# Minibinder mutants against a bacterial KilA-N domain protein

The target is a bacterial KilA-N DNA-binding domain-containing protein.

Target sequence: MNNIVKFEEVEKKIINLRKQKVIIDSDVAKLYGVETRDVNKAVKNNLDKFPVGYIYELTAGELDNLRGEFSTTKFSKTRALPKAFTEKGLYMLATIIKSKRAT

Starting binder sequence: SEEEEEQLYNLQVPLAFLRAFIKGKSYEEQKERIRKFEEFTLEAVEENADEDDEEEVEREAELVRELAEELLELLEAEEEKKKKQ

A model of the two together, with the target as the first chain:
């Protein structure tokens, strides 16, 4: 079965943001086999479990720098900037998230 | 069970992050970080527990303890090899 998370898949998704190692919400969603909205819904439904410092919202400038080959792509007017999960954010999320394997 | 497989899968993501995070750090730093992973994640498991699911909470907690212990054992084995070179 291909249900094992490979170290290398996670390692290459780790980025540096504000001198911290983080993984952005869309990459977290890929690792869990869910949609980005599912990750963000899990956080929203459990917001009291994500104190300051667990999750950062990227600025537009940070997003531009991280994509490396930029055109500044306007997200749709209805999309928020990506969120980045820190170490503690990832540990907390793992106890909350429902992976697609369960649905 | 399906819930046990989901719990194990979900814990592998932060465990891989931990492994990437501690890569290249000193033995003492790696050990400290693994213990902090265990401590924090056990607290998170308890915080996210529904009151009616005590058996599942304990199962997830046991998984966290086992994963942390396995990683510590691997780290200690690597350190022992370095001392014998």

All structures and binding effects described here come from computational prediction, not from measurement.

## Helix 1 and the interface edges

The first mutant is A16V/F17Y. In binder helix 1, Ala16 rests against target Phe7 and Val10, while Phe17 sits among target residues including Ile14, Ile23 and Leu90. Predicted affinity decreases sharply. No reliable binding geometry emerges, so the cause is uncertain, though a hydroxyl may suit these greasy surroundings poorly.

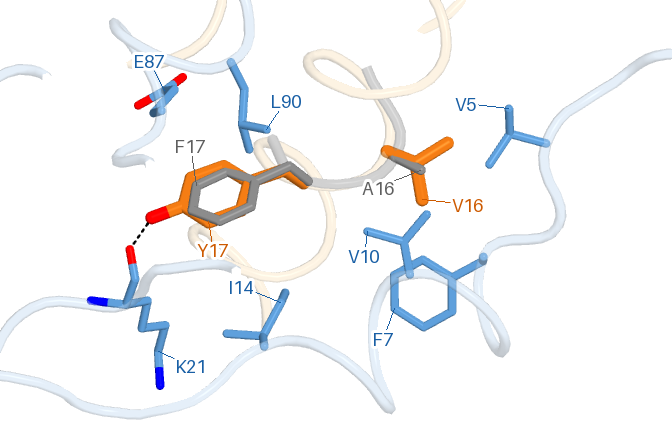
A16V/F17Y near target Phe7, Val10, Ile14 and Leu90, with old side chains in gray, new ones in orange and target residues in blue. Here and below, any dashes link polar atoms that lie close in one sampled model; some don't hold up in repeat predictions, and the text doesn't count them.

N10I/L18F alters Asn10, which hydrogen-bonds to target Tyr32 and the Ile97 backbone, and Leu18, which grazes target Glu87 and Tyr91. It scores below the starting design. The binder shifts, Phe18 meets both neighbors more fully, and Ile10 touches only target Arg101. The lost hydrogen bonds are a plausible cost.

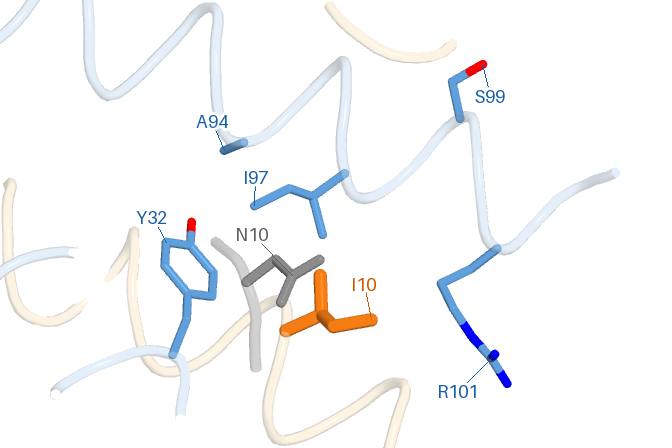
N10I beside target Tyr32, Ile97 and Arg101.

E6P/N48E replaces Glu6, hydrogen-bonded to the target Ser99 backbone, and Asn48 in helix 2, hydrogen-bonded to target Lys49 and Thr95. The calculation disfavors it. In a shifted pose, Pro6 has no stable partner and Glu48 lies against target Ser99. Losing polar anchors at either position could be responsible.

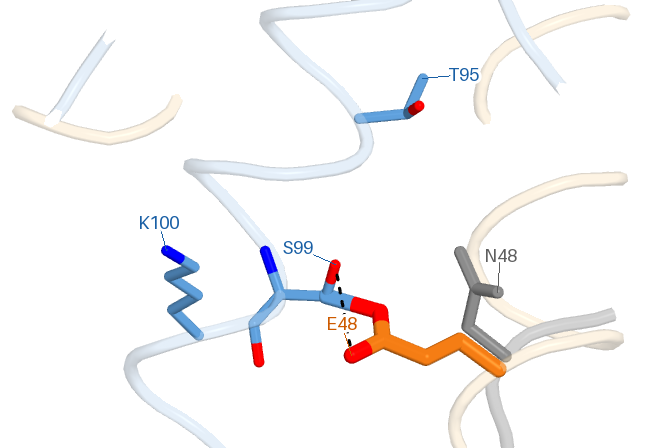
N48E near target Thr95, Ser99 and Lys100, with the old binder superimposed on the new pose.

L18M/E47D changes two peripheral residues: Leu18, beside target Glu87 and Tyr91, and Glu47, which brushes target Lys49 and Met92. The mutant underperforms in silico. Met18 remains marginal and Asp47 skims only Lys49, differences too small to explain the result.

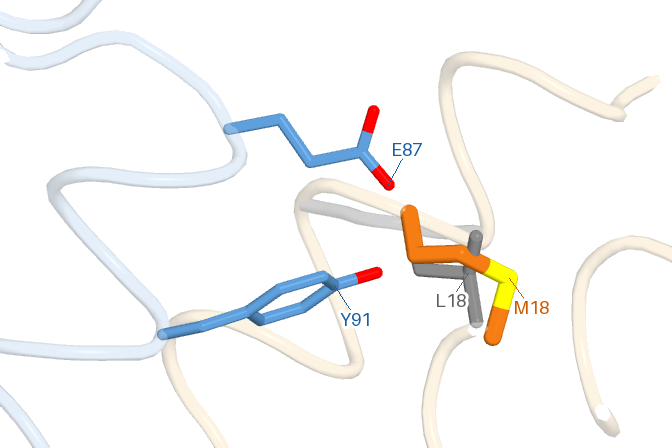
L18M beside target Glu87 and Tyr91.

## The central hydrophobic surface and its rim

F17W/F40E exchanges Phe17, in the pocket around target Ile23, and Phe40 of helix 2, which contacts target Tyr54, Lys88 and Tyr91. Predicted affinity decreases. Trp17 keeps most of the pocket contacts, but Glu40 retains only Lys88, and binder Tyr9 loses its hydrogen bond to the target Leu31 backbone. Extra bulk at 17 or charge at 40 could be the cause.

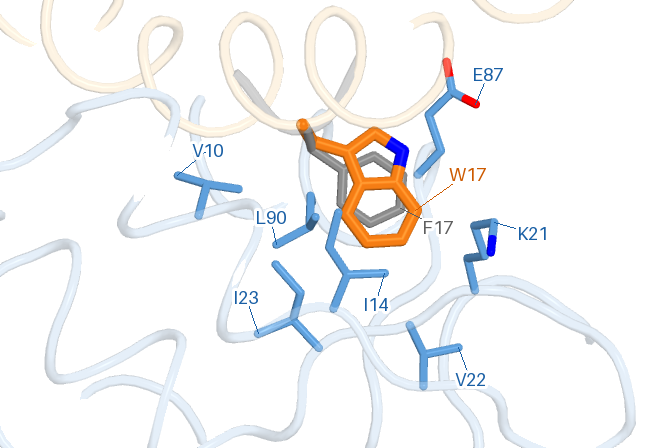
F17W among target Val10, Ile14, Lys21, Ile23 and Leu90.

E6T/L18I revisits Glu6, bonded to target Ser99, and Leu18, at the margin of target Glu87 and Tyr91. It scores below the starting design. Ile18 settles against Tyr91, while Thr6 only grazes target Arg101. Threonine may be too short to replace the glutamate's interaction.

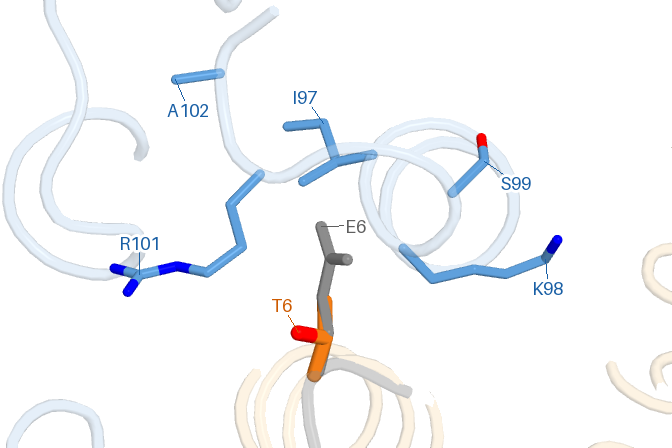
E6T beside target Lys98, Ser99 and Arg101.

F40M replaces only the ring lying against target Tyr54, Lys88 and Tyr91. This mutant is disfavored by the calculation. Met40 keeps Lys88 and Tyr91 but loses Tyr54, suggesting that a flexible chain fills this site less well in the starting pose.

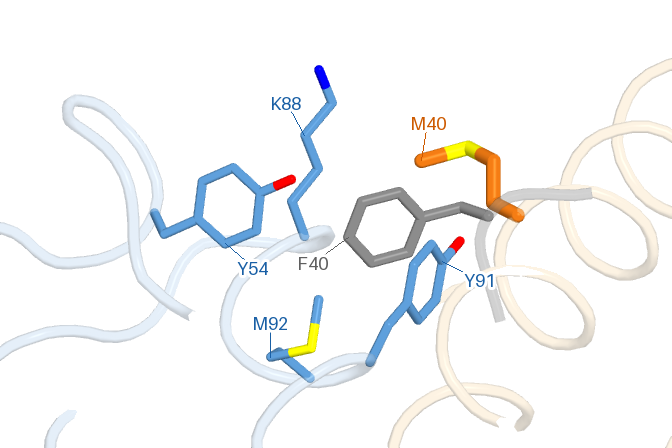
F40M among target Tyr54, Lys88, Tyr91 and Met92.

P14I changes a proline within helix 1 that touches target Tyr91 and Ala94. Predicted affinity increases, and the mutant becomes the working design. Binder Ile14 contacts Ala94, and the pose shifts, bringing Phe17 against target Val10 and Leu31. Isoleucine restores a backbone amide hydrogen and offers a larger nonpolar side chain, which may let the helix seat better.

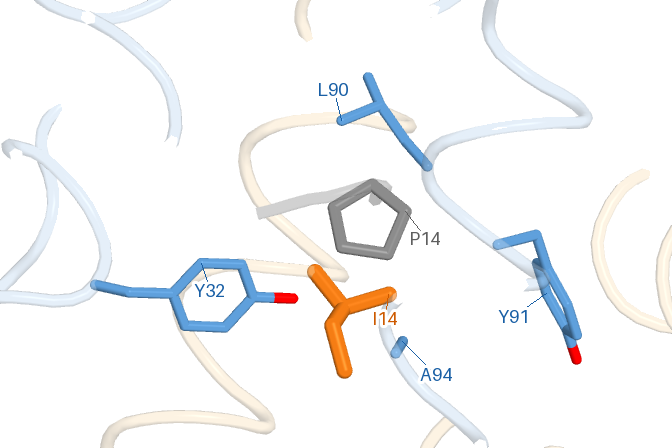
P14I near target Tyr32, Leu90, Tyr91 and Ala94.

V13H/A20N alters two small residues of helix 1: Val13, against target Val5, Leu31 and Tyr32, and Ala20, against target Phe7, Val10 and Glu11. It scores far below the working design. His13 hydrogen-bonds to the Leu31 backbone as binder Tyr9 loses that bond, and Asn20 leaves Phe7 for target Ile14 and Lys21. Larger, polar groups probably fit these mostly nonpolar sites badly.

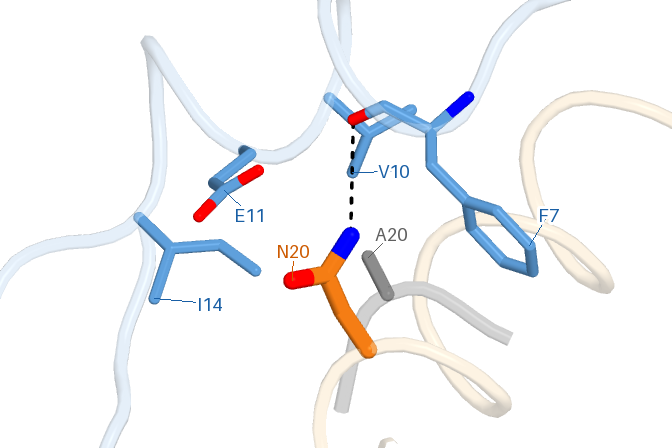
A20N near target Phe7, Val10, Glu11 and Ile14.

## Where helices 1 and 2 meet the target

F21L/F40V trims two aromatics. In the working pose, Phe21 touches target Ile14, Lys21, Ile23, Glu87 and Leu90, and Phe40 touches only target Lys88. The pair outperforms the working design in silico and is carried forward. Leu21 keeps Lys21 and Glu87, Val40 meets target Tyr91, and a shift lets binder Asn10 hydrogen-bond to the target Ala94 backbone. Smaller side chains may allow closer seating, though neither mutation can be credited separately.

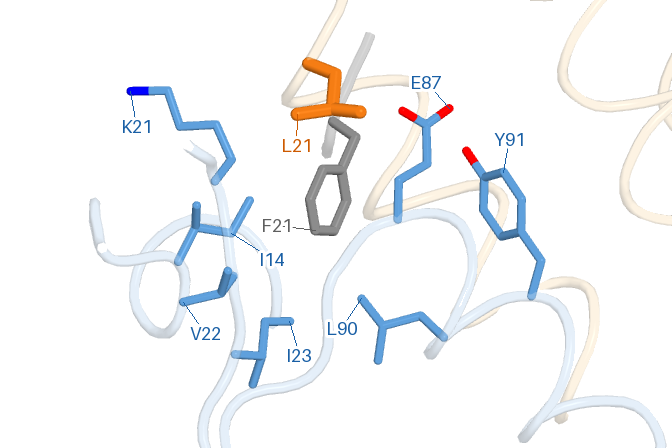
F21L near target Lys21, Ile23, Glu87 and Leu90.

L21A/V45H changes Leu21, against target Lys21 and Glu87, and Val45, which lightly touches target Thr95. Predicted affinity falls steeply. Ala21 keeps only Lys21, His45 reaches target Tyr91, and both binder Asn10's hydrogen bond and binder Ile14's contact with target Ala94 disappear. Alanine may be too small, or histidine may disturb the neighboring packing.

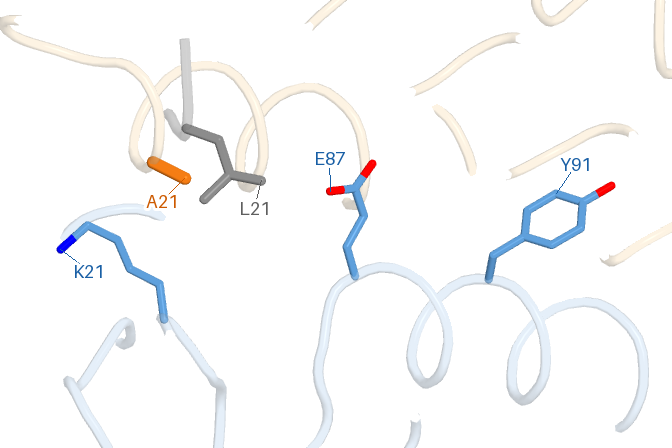
L21A beside target Lys21, Glu87 and Tyr91.

F37I/V40W replaces two helix 2 residues that both rest on target Tyr91. The calculation strongly disfavors it. Ile37 touches target Glu87 and Tyr91, while Trp40 moves to target Lys88 and makes a backbone hydrogen bond with target Tyr54. The pose shifts and binder Asn10 leaves target Ala94, perhaps because the large indole displaces the binder.

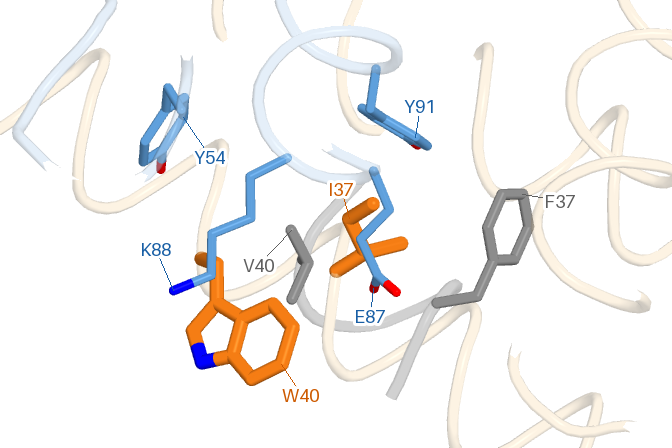
F37I/V40W near target Tyr54, Glu87, Lys88 and Tyr91.

## The target's N-terminal segment

L8F/V13F changes Leu8, which has no consistent target partner, and Val13, nestled against target Val5, Leu31 and Tyr32. It scores far below the working design. Phe8 stays clear of the target, whereas Phe13 extends to target Val10, Ile23 and Leu90, and binder Asn10 loses a hydrogen bond to target Ser99. As with histidine, a ring at 13 may crowd the site despite reaching more residues.

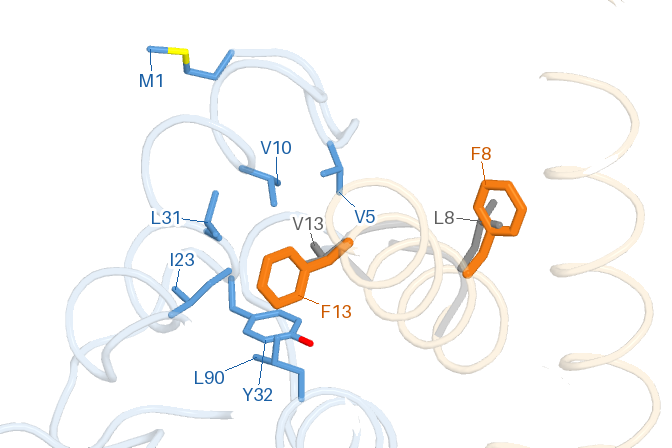
L8F/V13F with target Val5, Val10, Ile23, Leu31 and Tyr32.

A16L enlarges the alanine touching target Phe7 and Val10. Predicted affinity decreases substantially. Leu16 adds target Val5 and Lys6, but binder Asn10 loses its bond to target Ser99 and binder Ile14 leaves target Ala94. In this sequence, the local gain seems to come at the expense of contacts elsewhere on the helix.

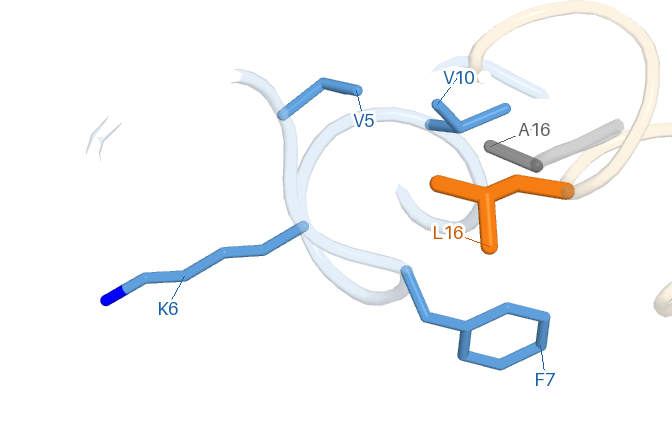
A16L beside target Val5, Lys6, Phe7 and Val10.

Q7L/A16L combines the same change at Ala16, by target Phe7 and Val10, with replacement of Gln7, which makes no lasting target contact. It is favored by the calculation and becomes the working design. Leu16 has the same partners as in the single mutant, Leu7 brushes target Ala94 and Thr95, and binder Lys36 gains a salt bridge to target Glu87. Q7L therefore makes the difference when Leu16 is present, although it is not tested alone and its faint contacts do not show why.

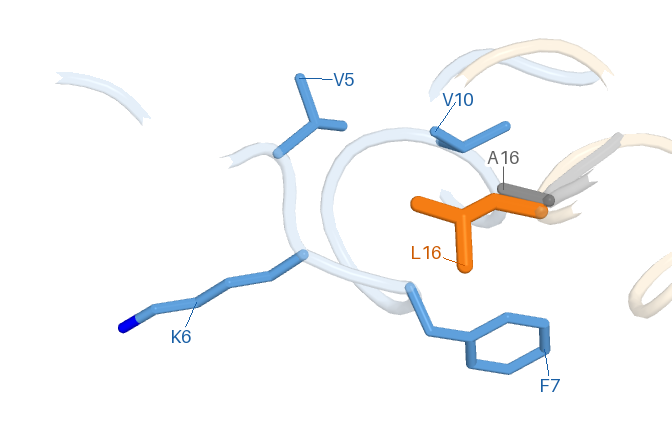
A16L in the Q7L/A16L mutant, with target Val5, Lys6, Phe7 and Val10.

## The target's C-terminal helix and loop

A44N/A61F alters Ala44, against target Met92 and Thr95, and Ala61 in helix 3, which has no regular target contact. The mutant underperforms in silico by a wide margin. Asn44 trades Thr95 for target Tyr91, Phe61 remains unengaged, and binder Tyr9 and Asn10 lose interactions with target Ser99. An amide may suit site 44 poorly, or Phe61 may perturb the binder's fold.

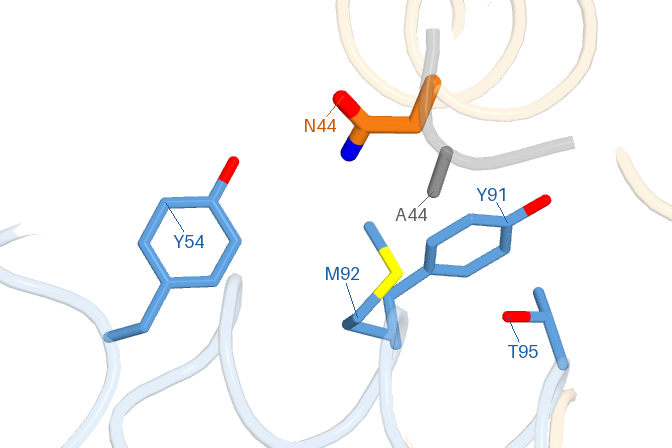
A44N near target Tyr91, Met92 and Thr95.

E6V replaces the glutamate that now lies along target Lys98 and Ala102. It scores below the working design. Val6 keeps only Lys98, and binder Asn10 loses its hydrogen bond to the target Ile97 backbone. In line with the proline and threonine mutants, this suggests that a long acidic side chain suits this basic loop.

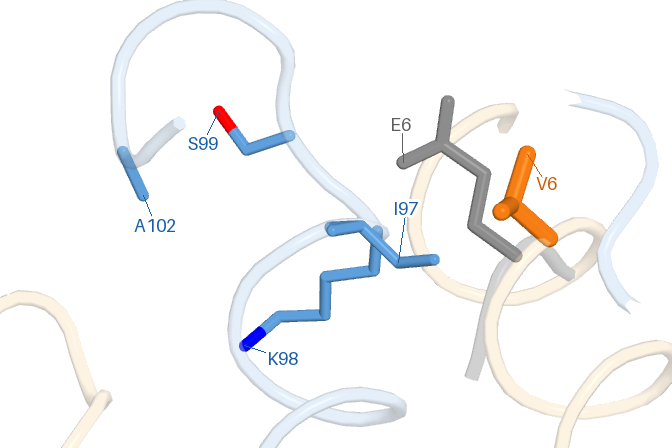
E6V beside target Ile97, Lys98, Ser99 and Ala102.

## The interface as a whole

The best design carries Q7L/P14I/A16L/F21L/F40V. It scores far above the starting design, and its interface is predicted with confidence.

Final binder sequence: SEEEEELLYNLQVILLFLRALIKGKSYEEQKERIRKFEEVTLEAVEENADEDDEEEVEREAELVRELAEELLELLEAEEEKKKKQ

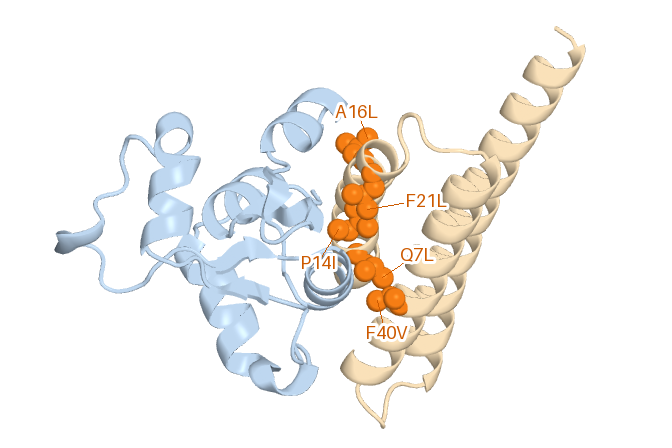
The final complex, with the target in pale blue, the binder in pale orange and side chains that differ from the start as orange spheres.

The predictions favor a hydrophobic face on binder helix 1 with closely matched side-chain sizes. Val13 fits target Val5, Leu31 and Tyr32; Ile14 covers target Leu90, Tyr91 and Ala94; and Phe17 occupies the pocket by target Ile14 and Ile23. A small Ala20 and medium Leu21 complete the face, while Leu16 is favored only alongside Leu7. On helix 2, Phe37 and the compact Val40 and Ala44 cover target Tyr91 and Met92.

The favored rim is polar. Binder Tyr9 hydrogen-bonds to the target Leu31 backbone, Asn10 to target Ala94, Ile97 and Ser99, and Asn48 to target Lys49. Binder Glu6 lies by target Lys98, Lys23 pairs with target Glu11, and Arg33 and Lys36 pair with target Glu87.

The calculations argue against rings at binder position 13, larger aromatics at 17, polar groups at 20 and 44, methionine, glutamate or tryptophan at 40, and shorter replacements for Glu6, though much of this rests on paired mutations. Above all, added local contact tends not to raise predicted affinity when it costs Asn10 its hydrogen bonds.